The target is small ribosomal subunit protein uS10: MKQQKQKIRIRLKGFDQGQLDRSTADIVETAKRTGARVVGPIPLPTKREVYTVLRSPHVDKKSREQFEIRTHKRLVDILDPTGKTIDALKMLALPAGVDIKIKAA

The starting design is a 72-residue, three-helix minibinder: MSEDEREFLELVREFEEAYEQGDARIATAVFNYLIYFAATDASSPSRFLSFMAIIRRLRRKLRRMLERERRQ

Predicted structure:
């Protein structure tokens, strides 16, 4: 039964690889320093999105612009987090460009 | 669909995306994580076996990808 075996799964996303990797490293170090074990960070494929913007009031394919947004992704599991681990993660300051999704498993 | 199956299939999609991008490094990392996930998060022995059946198919894809990369 997994109720006595706690796990936190964190998905990190960001537009800046350096910023994302620094934030990921901070999470990993915080978890390790507080006695939790860490699996990852696992790199996930970059999401690429292409958007078309009209540059003219008349719709014309020759006047269209395209830009690409790349979203980098990382996955981290924190095993057996303590109350100290949770508190430390709550206090961790992450840049605005890094998005986090946390799931308890 | 159960939570473990849903998360597993999401990770399979991540592997498939890395495979289609030709990114052997990421495909390998996701593959290794899928094995770990099946061992730790499967809700039942039958669910574990179904995850492993899928993982074996992905292993063949990864092997082919690594062979192609080595020859280039």
């Amino acid at each position: 039964m997994k109720q006595q075996k706690q796990k936190i799964r964190i998905r990190l996303k960001g537009f800046d690889q350096g910023q994302l990797d620094r934030s990921t490293a901070d999470i990993v170090e915080t978890a390790k320093r507080t006695g939790a074990r860490v699996v990852g960070p696992i790199p996930l494929p970059t999401k690429r999105e292409v958007y078309t913007v009209l540059r003219s009031p008349h719709v014309d394919k020759k006047s269209r612009e395209q830009f690409e947004i790349r979203t980098h992704k990382r996955l981290v599991d924190i095993l057996d987090p303590t109350g100290k681990t949770i508190d430390a993660l709550k206090m961790l300051a992450l840049p605005a460009g890094v998005d986090i999704k946390i799931k308890a498993a | 669909m159960s939570e473990d199956e849903r998360e597993f299939l999401e990770l399979v999609r991540e592997f498939e995306e890395a495979y289609e991008q030709g990114d052997a490094r990421i495909a390998t990392a996701v593959f290794n994580y899928l094995i770990y996930f099946a061992a730790t998060d499967a809700s039942s022995p039958s669910r574990f076996l179904s995850f492993m059946a899928i993982i074996r198919r992905l292993r063949r894809k990864l092997r082919r990808m690594l062979e192609r990369e080595r020859r280039q």

The site spans target strands carrying basic Lys7, Arg9, Arg11, Lys73 and Lys103, acidic Asp77, and nonpolar Val39 and Leu75. Beside them lies a largely hydrophobic target loop, Ile42 to Thr46. The binder meets this surface with helices 1 and 2. All structures and mutation effects here are computed predictions, not measurements. Each step mutates the incumbent, the best binder so far.

The first step, p.Arg6Pro + p.Phe37Lys, replaces an arginine near like-charged target Lys103 and a ring resting on target Arg9. Predicted binding is far weaker, and no reliable bound arrangement emerges. Proline may disrupt helix 1, while lysine would bring positive charge to a basic patch.

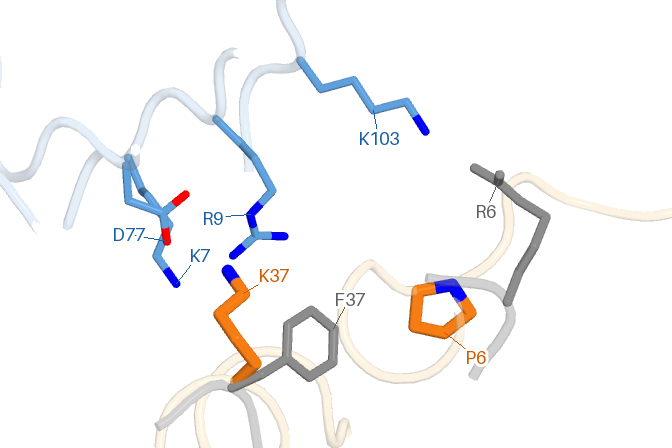
Mutations p.Arg6Pro + p.Phe37Lys are overlaid on the incumbent's pose, with old side chains gray, new ones orange, and target Lys7, Arg9, Asp77 and Lys103 blue. The close-ups each come from a single predicted structure, whose polar contacts are dashed; the text counts only contacts that most of the models share.

Next, p.Arg6Glu + p.Ile26Arg + p.Phe37His + p.Asp41Ile revisits both positions and alters two more in helix 2: Ile26, which covers target Pro43, Leu44 and Pro45, and Asp41, salt-bridged to target Lys7 and Arg9. The set is predicted to be strongly deleterious. Lost ion pairs and nonpolar packing probably outweigh any relief of repulsion.

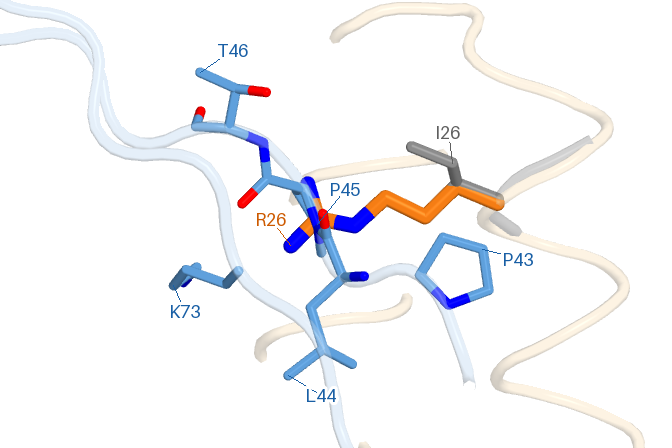
Mutation p.Ile26Arg is shown with target Pro43, Leu44, Pro45, Thr46 and Lys73.

In p.Leu11Ile + p.Gln21Arg + p.Ile26Thr + p.Glu69Leu, the loop-facing isoleucine changes again. Binder Leu11 grazes target Arg11 and Leu75, binder Gln21 hydrogen-bonds to the backbone of target Thr46, and binder Glu69 has no lasting contact. The calculation heavily disfavors the combination. Threonine may be too polar for the loop, and the backbone bond is also at risk.

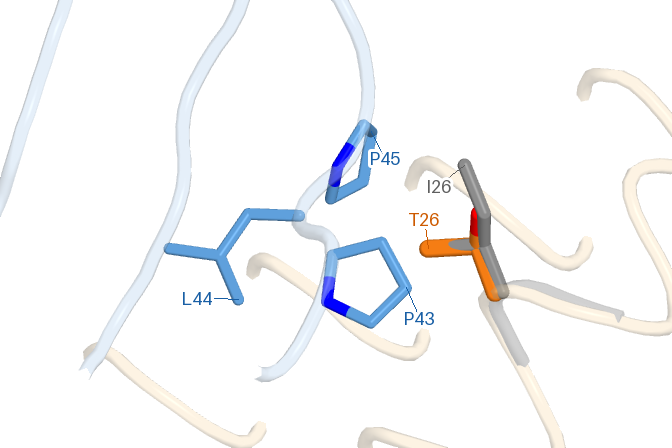
Mutation p.Ile26Thr appears beside target Pro43, Leu44 and Pro45.

The step p.Arg6Met + p.Glu7Asn + p.Glu14Met + p.Tyr33Ile removes three helix 1 charges, including Glu7, paired with target Arg9 and Lys103, and Glu14, paired with target Arg11 and Lys73. Binder Tyr33 hydrogen-bonds to target Arg9 and Asp77 and nestles against target Val39, Ile42 and Leu75. Affinity is expected to fall sharply, plausibly because both helices surrender polar contacts.

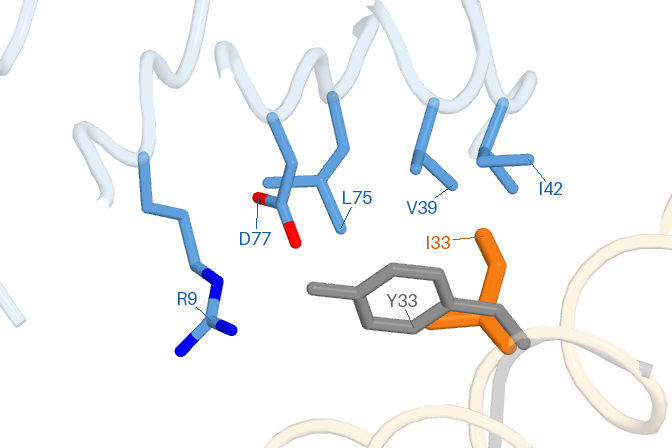
Mutation p.Tyr33Ile is drawn among target Arg9, Val39, Ile42, Leu75 and Asp77.

With p.Glu10Gln + p.Tyr33Gln, amides replace that tyrosine and an acid paired with target Arg11. Predicted binding is much weaker. Glutamine can form hydrogen bonds, but probably cannot stand in for a charge or a broad aromatic face.

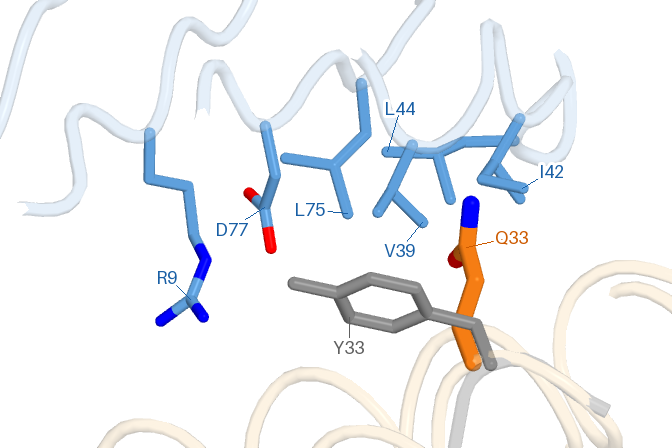
Mutation p.Tyr33Gln is shown with target Arg9, Val39, Ile42, Leu44, Leu75 and Asp77.

The pair p.Glu14Val + p.Thr40Tyr changes an acid that also leans on target Leu44 and Pro45, and a threonine hydrogen-bonded to target Lys7. It is predicted to diminish binding greatly. Valine suits helices poorly, and tyrosine may be too bulky for the threonine's place.

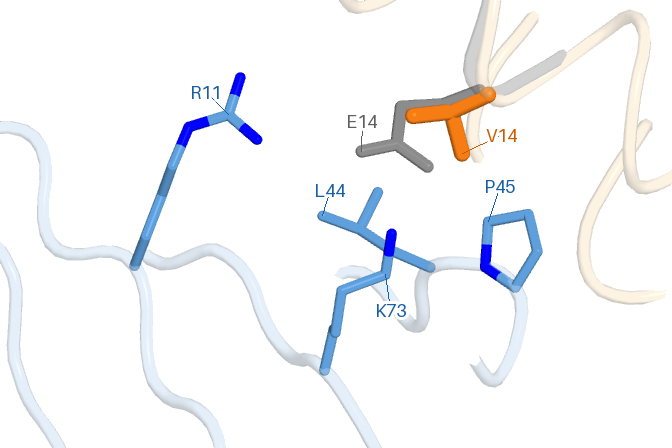
Mutation p.Glu14Val appears with target Arg11, Leu44, Pro45 and Lys73.

On helix 2, p.Ala29Tyr + p.Tyr33Met enlarges the alanine touching target Pro43 and replaces the tyrosine over the strands. This is predicted to be highly deleterious. The new ring may crowd the loop, and methionine lacks a hydroxyl. Every replacement of binder Tyr33 so far fares badly, though none comes alone.

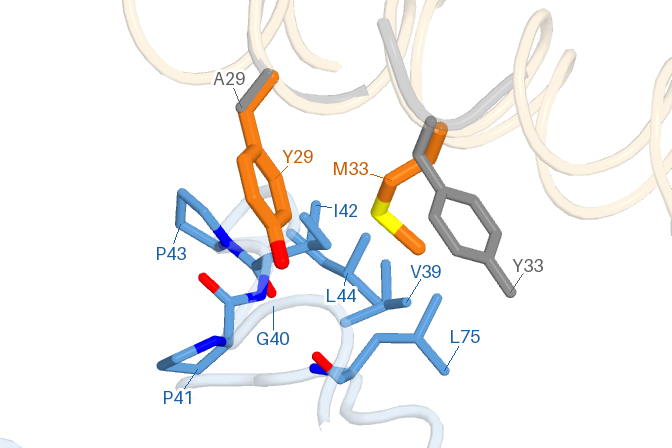
Mutations p.Ala29Tyr + p.Tyr33Met are drawn with target Val39 through Leu44, and Leu75.

Then p.Glu7Gln + p.Leu11Ala + p.Arg25Ile + p.Phe37Leu alters two partners of target Arg9, the lightly engaged leucine, and an arginine brushing target Pro43. The changes are expected to reduce affinity steeply. Depriving target Arg9 of both an acid and a ring is a likely cause.

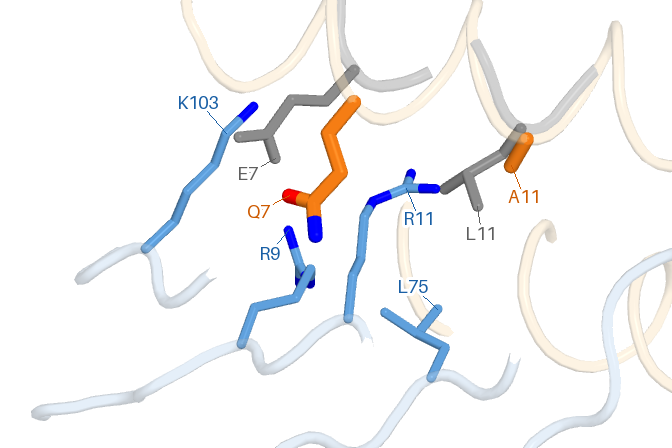
Mutations p.Glu7Gln + p.Leu11Ala appear with target Arg9, Arg11, Leu75 and Lys103.

The step p.Glu14Asp + p.Ala18Gly shortens two helix 1 residues touching target Pro45. It is predicted to be roughly neutral, so the incumbent stays. Aspartate still meets target Leu44 and Pro45 but loses both salt bridges, and glycine only skims the proline. Those bridges thus seem dispensable.

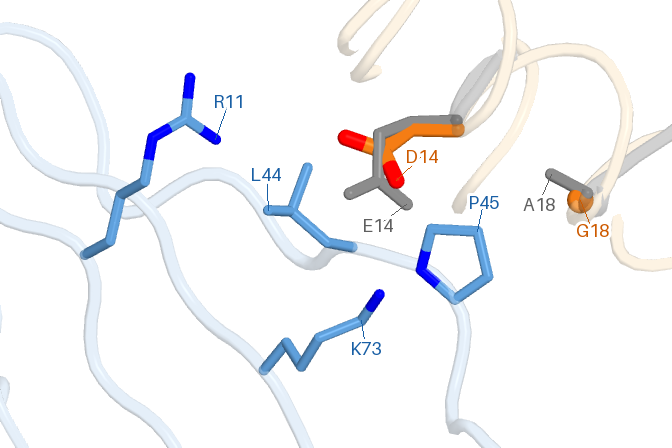
Mutations p.Glu14Asp + p.Ala18Gly are shown with target Arg11, Leu44, Pro45 and Lys73.

In p.Ile26Val + p.Phe37Tyr + p.Ile54Arg, the first residue covers the target loop, the second rests on target Arg9, and the third, in helix 3, has no persistent partner. Predicted binding is stronger, and this becomes the incumbent. Valine and tyrosine preserve the old contacts, while arginine adds none. Keeping nonpolar and aromatic character probably explains the tolerance, but the contacts do not explain the gain.

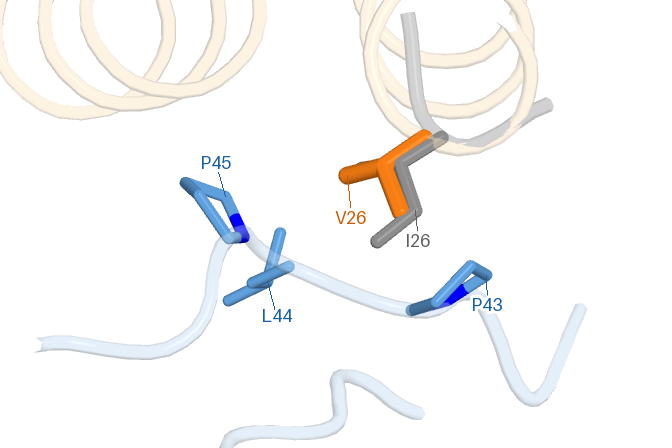
Mutation p.Ile26Val appears beside target Pro43, Leu44 and Pro45.

Next, p.Ala18Met + p.Tyr37Glu changes the alanine by target Pro45 and the new ring on target Arg9. The calculation strongly disfavors it, finding no dependable binding mode. Although glutamate complements arginine in charge, a flat ring may matter more here; alternatively, methionine may crowd the loop.

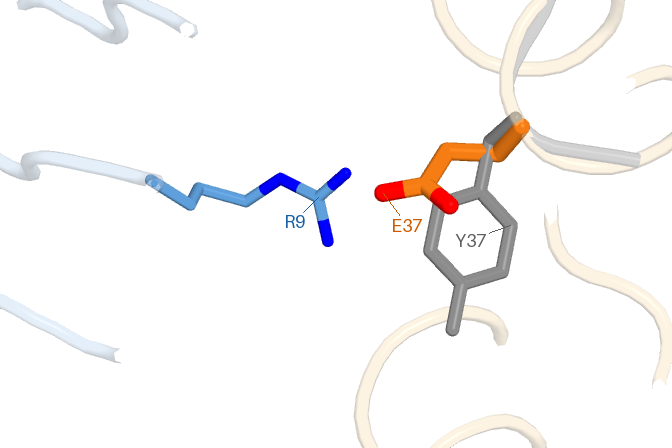
Mutation p.Tyr37Glu is drawn with target Arg9.

The pair p.Val26Gln + p.Val30Leu replaces the valine covering the loop and another just reaching target Pro43 and Leu44. Predicted binding is far weaker. Added polarity or bulk could spoil the close hydrophobic fit.

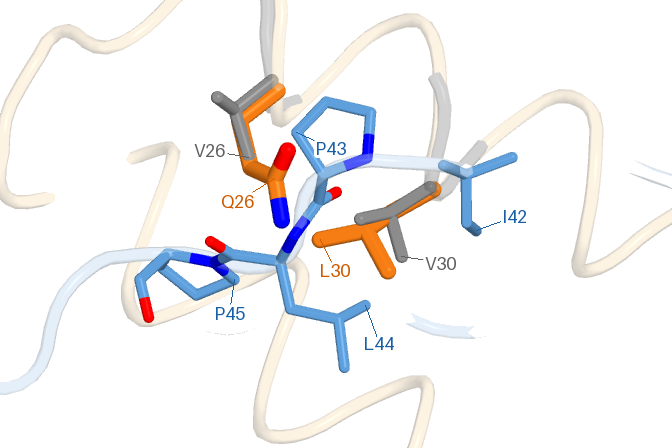
Mutations p.Val26Gln + p.Val30Leu appear with target Ile42, Pro43, Leu44 and Pro45.

With p.Glu14Asp + p.Tyr19Val, the acid bridging target Arg11 and Lys73 is shortened again, and a helix 1 tyrosine without stable target contact is replaced. The pair is predicted to be beneficial and is carried forward. Aspartate retains only target Pro45, binder Ala18 loosens from that proline, and valine gains no partner. These losses do not explain the benefit. The contrast with the earlier aspartate step could reflect either adding valine or avoiding glycine.

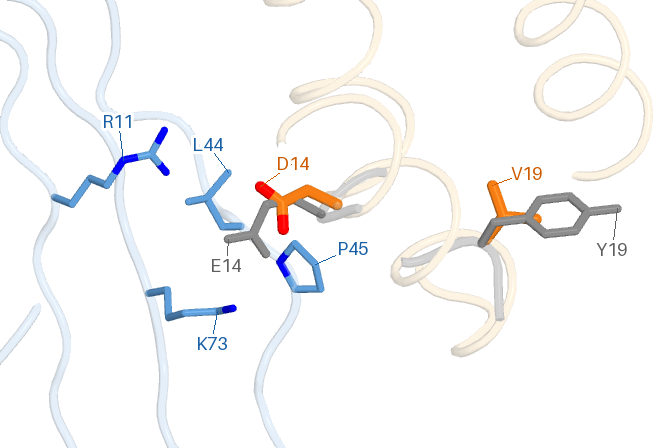
Mutations p.Glu14Asp + p.Tyr19Val are shown with target Arg11, Leu44, Pro45 and Lys73.

The step p.Arg13Glu + p.Glu20Arg + p.Phe48Glu + p.Met65Val changes residues in helices 1 and 3 that lack consistent target contacts. It is predicted to boost binding, and all four join the incumbent. The new side chains remain unengaged, but binder Tyr36 gains a hydrogen bond to target Asp77, binder Thr40 regains one to target Lys7, and binder Tyr33 leaves target Val39. A more negative binder may suit this basic site, though no single mutation can be credited.

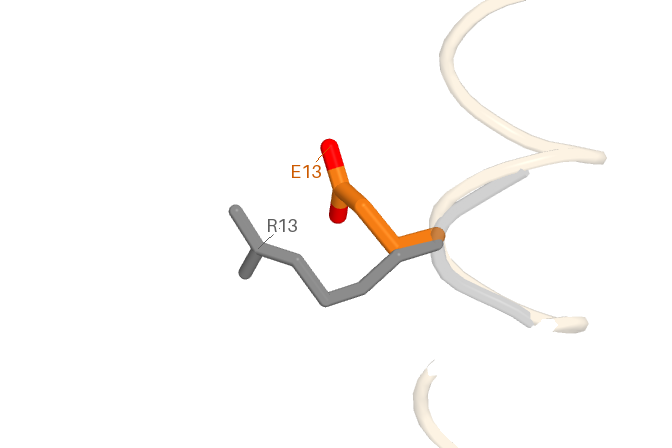
Mutation p.Arg13Glu is shown with no target residue near enough to draw.

In helix 1, p.Glu3Arg + p.Glu17Tyr + p.Ala18Met reverses a charge now paired with target Lys103 and enlarges two residues beside target Pro45. This is expected to reduce affinity greatly. Repulsion from the lysine and crowding at the loop are both plausible.

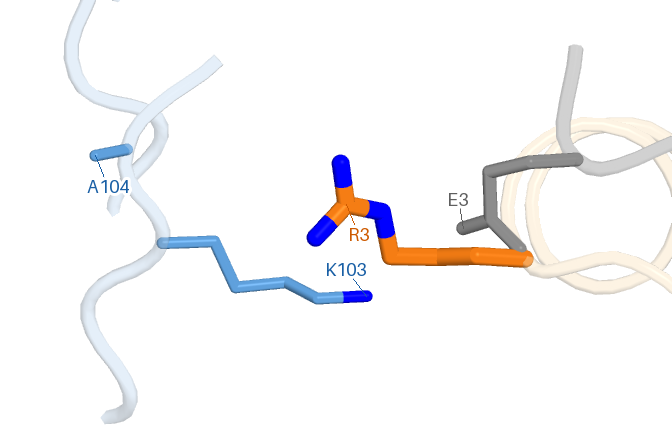
Mutation p.Glu3Arg appears with target Lys103 and Ala104.

The same reversal features in p.Glu3Arg + p.Ala18Val + p.Tyr37His + p.Asp41Ser, which also alters the alanine grazing target Pro45, the ring on target Arg9, and the acid bridging target Lys7 and Arg9. The set is predicted to be severely deleterious, probably in part because two acids facing basic residues disappear together.

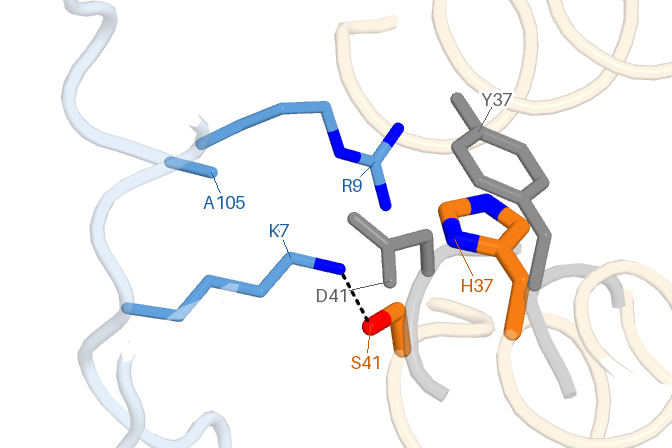
Mutations p.Tyr37His + p.Asp41Ser are drawn with target Lys7, Arg9 and Ala105.

The step p.Asp14Met + p.Ala18Tyr + p.Val26Asp + p.Tyr36Leu changes three loop-facing residues and a tyrosine that lies on target Val39 and hydrogen-bonds to target Lys7 and Asp77. Predicted binding is much weaker. Burying aspartate against the loop is probably costly, and leucine cannot supply those hydrogen bonds.

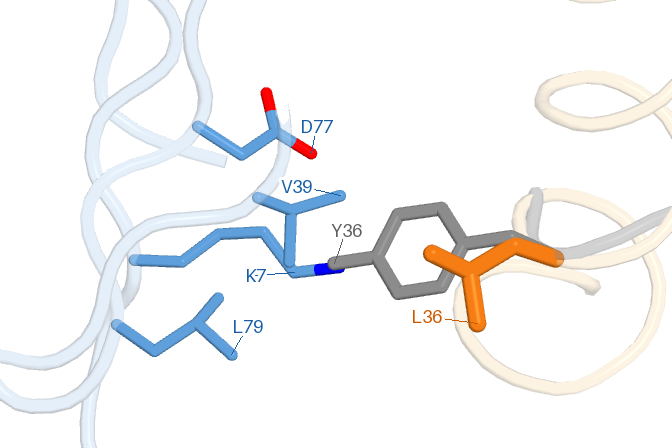
Mutation p.Tyr36Leu is shown with target Lys7, Val39, Asp77 and Leu79.

The best design carries p.Arg13Glu + p.Glu14Asp + p.Tyr19Val + p.Glu20Arg + p.Ile26Val + p.Phe37Tyr + p.Phe48Glu + p.Ile54Arg + p.Met65Val. Its interface is confidently modelled, and its predicted binding is far stronger than at the start.

Its sequence is: MSEDEREFLELVEDFEEAVRQGDARVATAVFNYLIYYAATDASSPSRELSFMARIRRLRRKLRRVLERERRQ

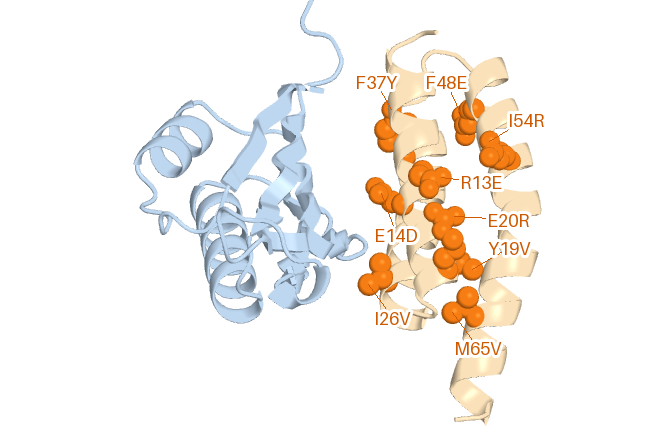
The whole complex shows the target in pale blue, the binder in pale orange, and side chains differing from the start as orange spheres.

Against this target, the predictions favor binder acids at positions 3, 7 and 41, facing target Lys7, Arg9, Arg11 and Lys103. They favor aromatic residues on helix 2 over the strands: hydrogen-bonding tyrosines at 33 and 36, and a ring at 37 against target Arg9. At the target loop they favor compact nonpolar side chains, binder Val26 and Ala29, with binder Asp14 and Glu17 touching target Pro45. Binder Gln21 and Thr40 add flanking hydrogen bonds.

The calculation disfavors designs with polar residues at binder position 26, added bulk at 18, 29 or 30, positive charge at 3 or 37, or loss of the interface tyrosines. Because the mutations come in groups, each of these preferences remains an inference.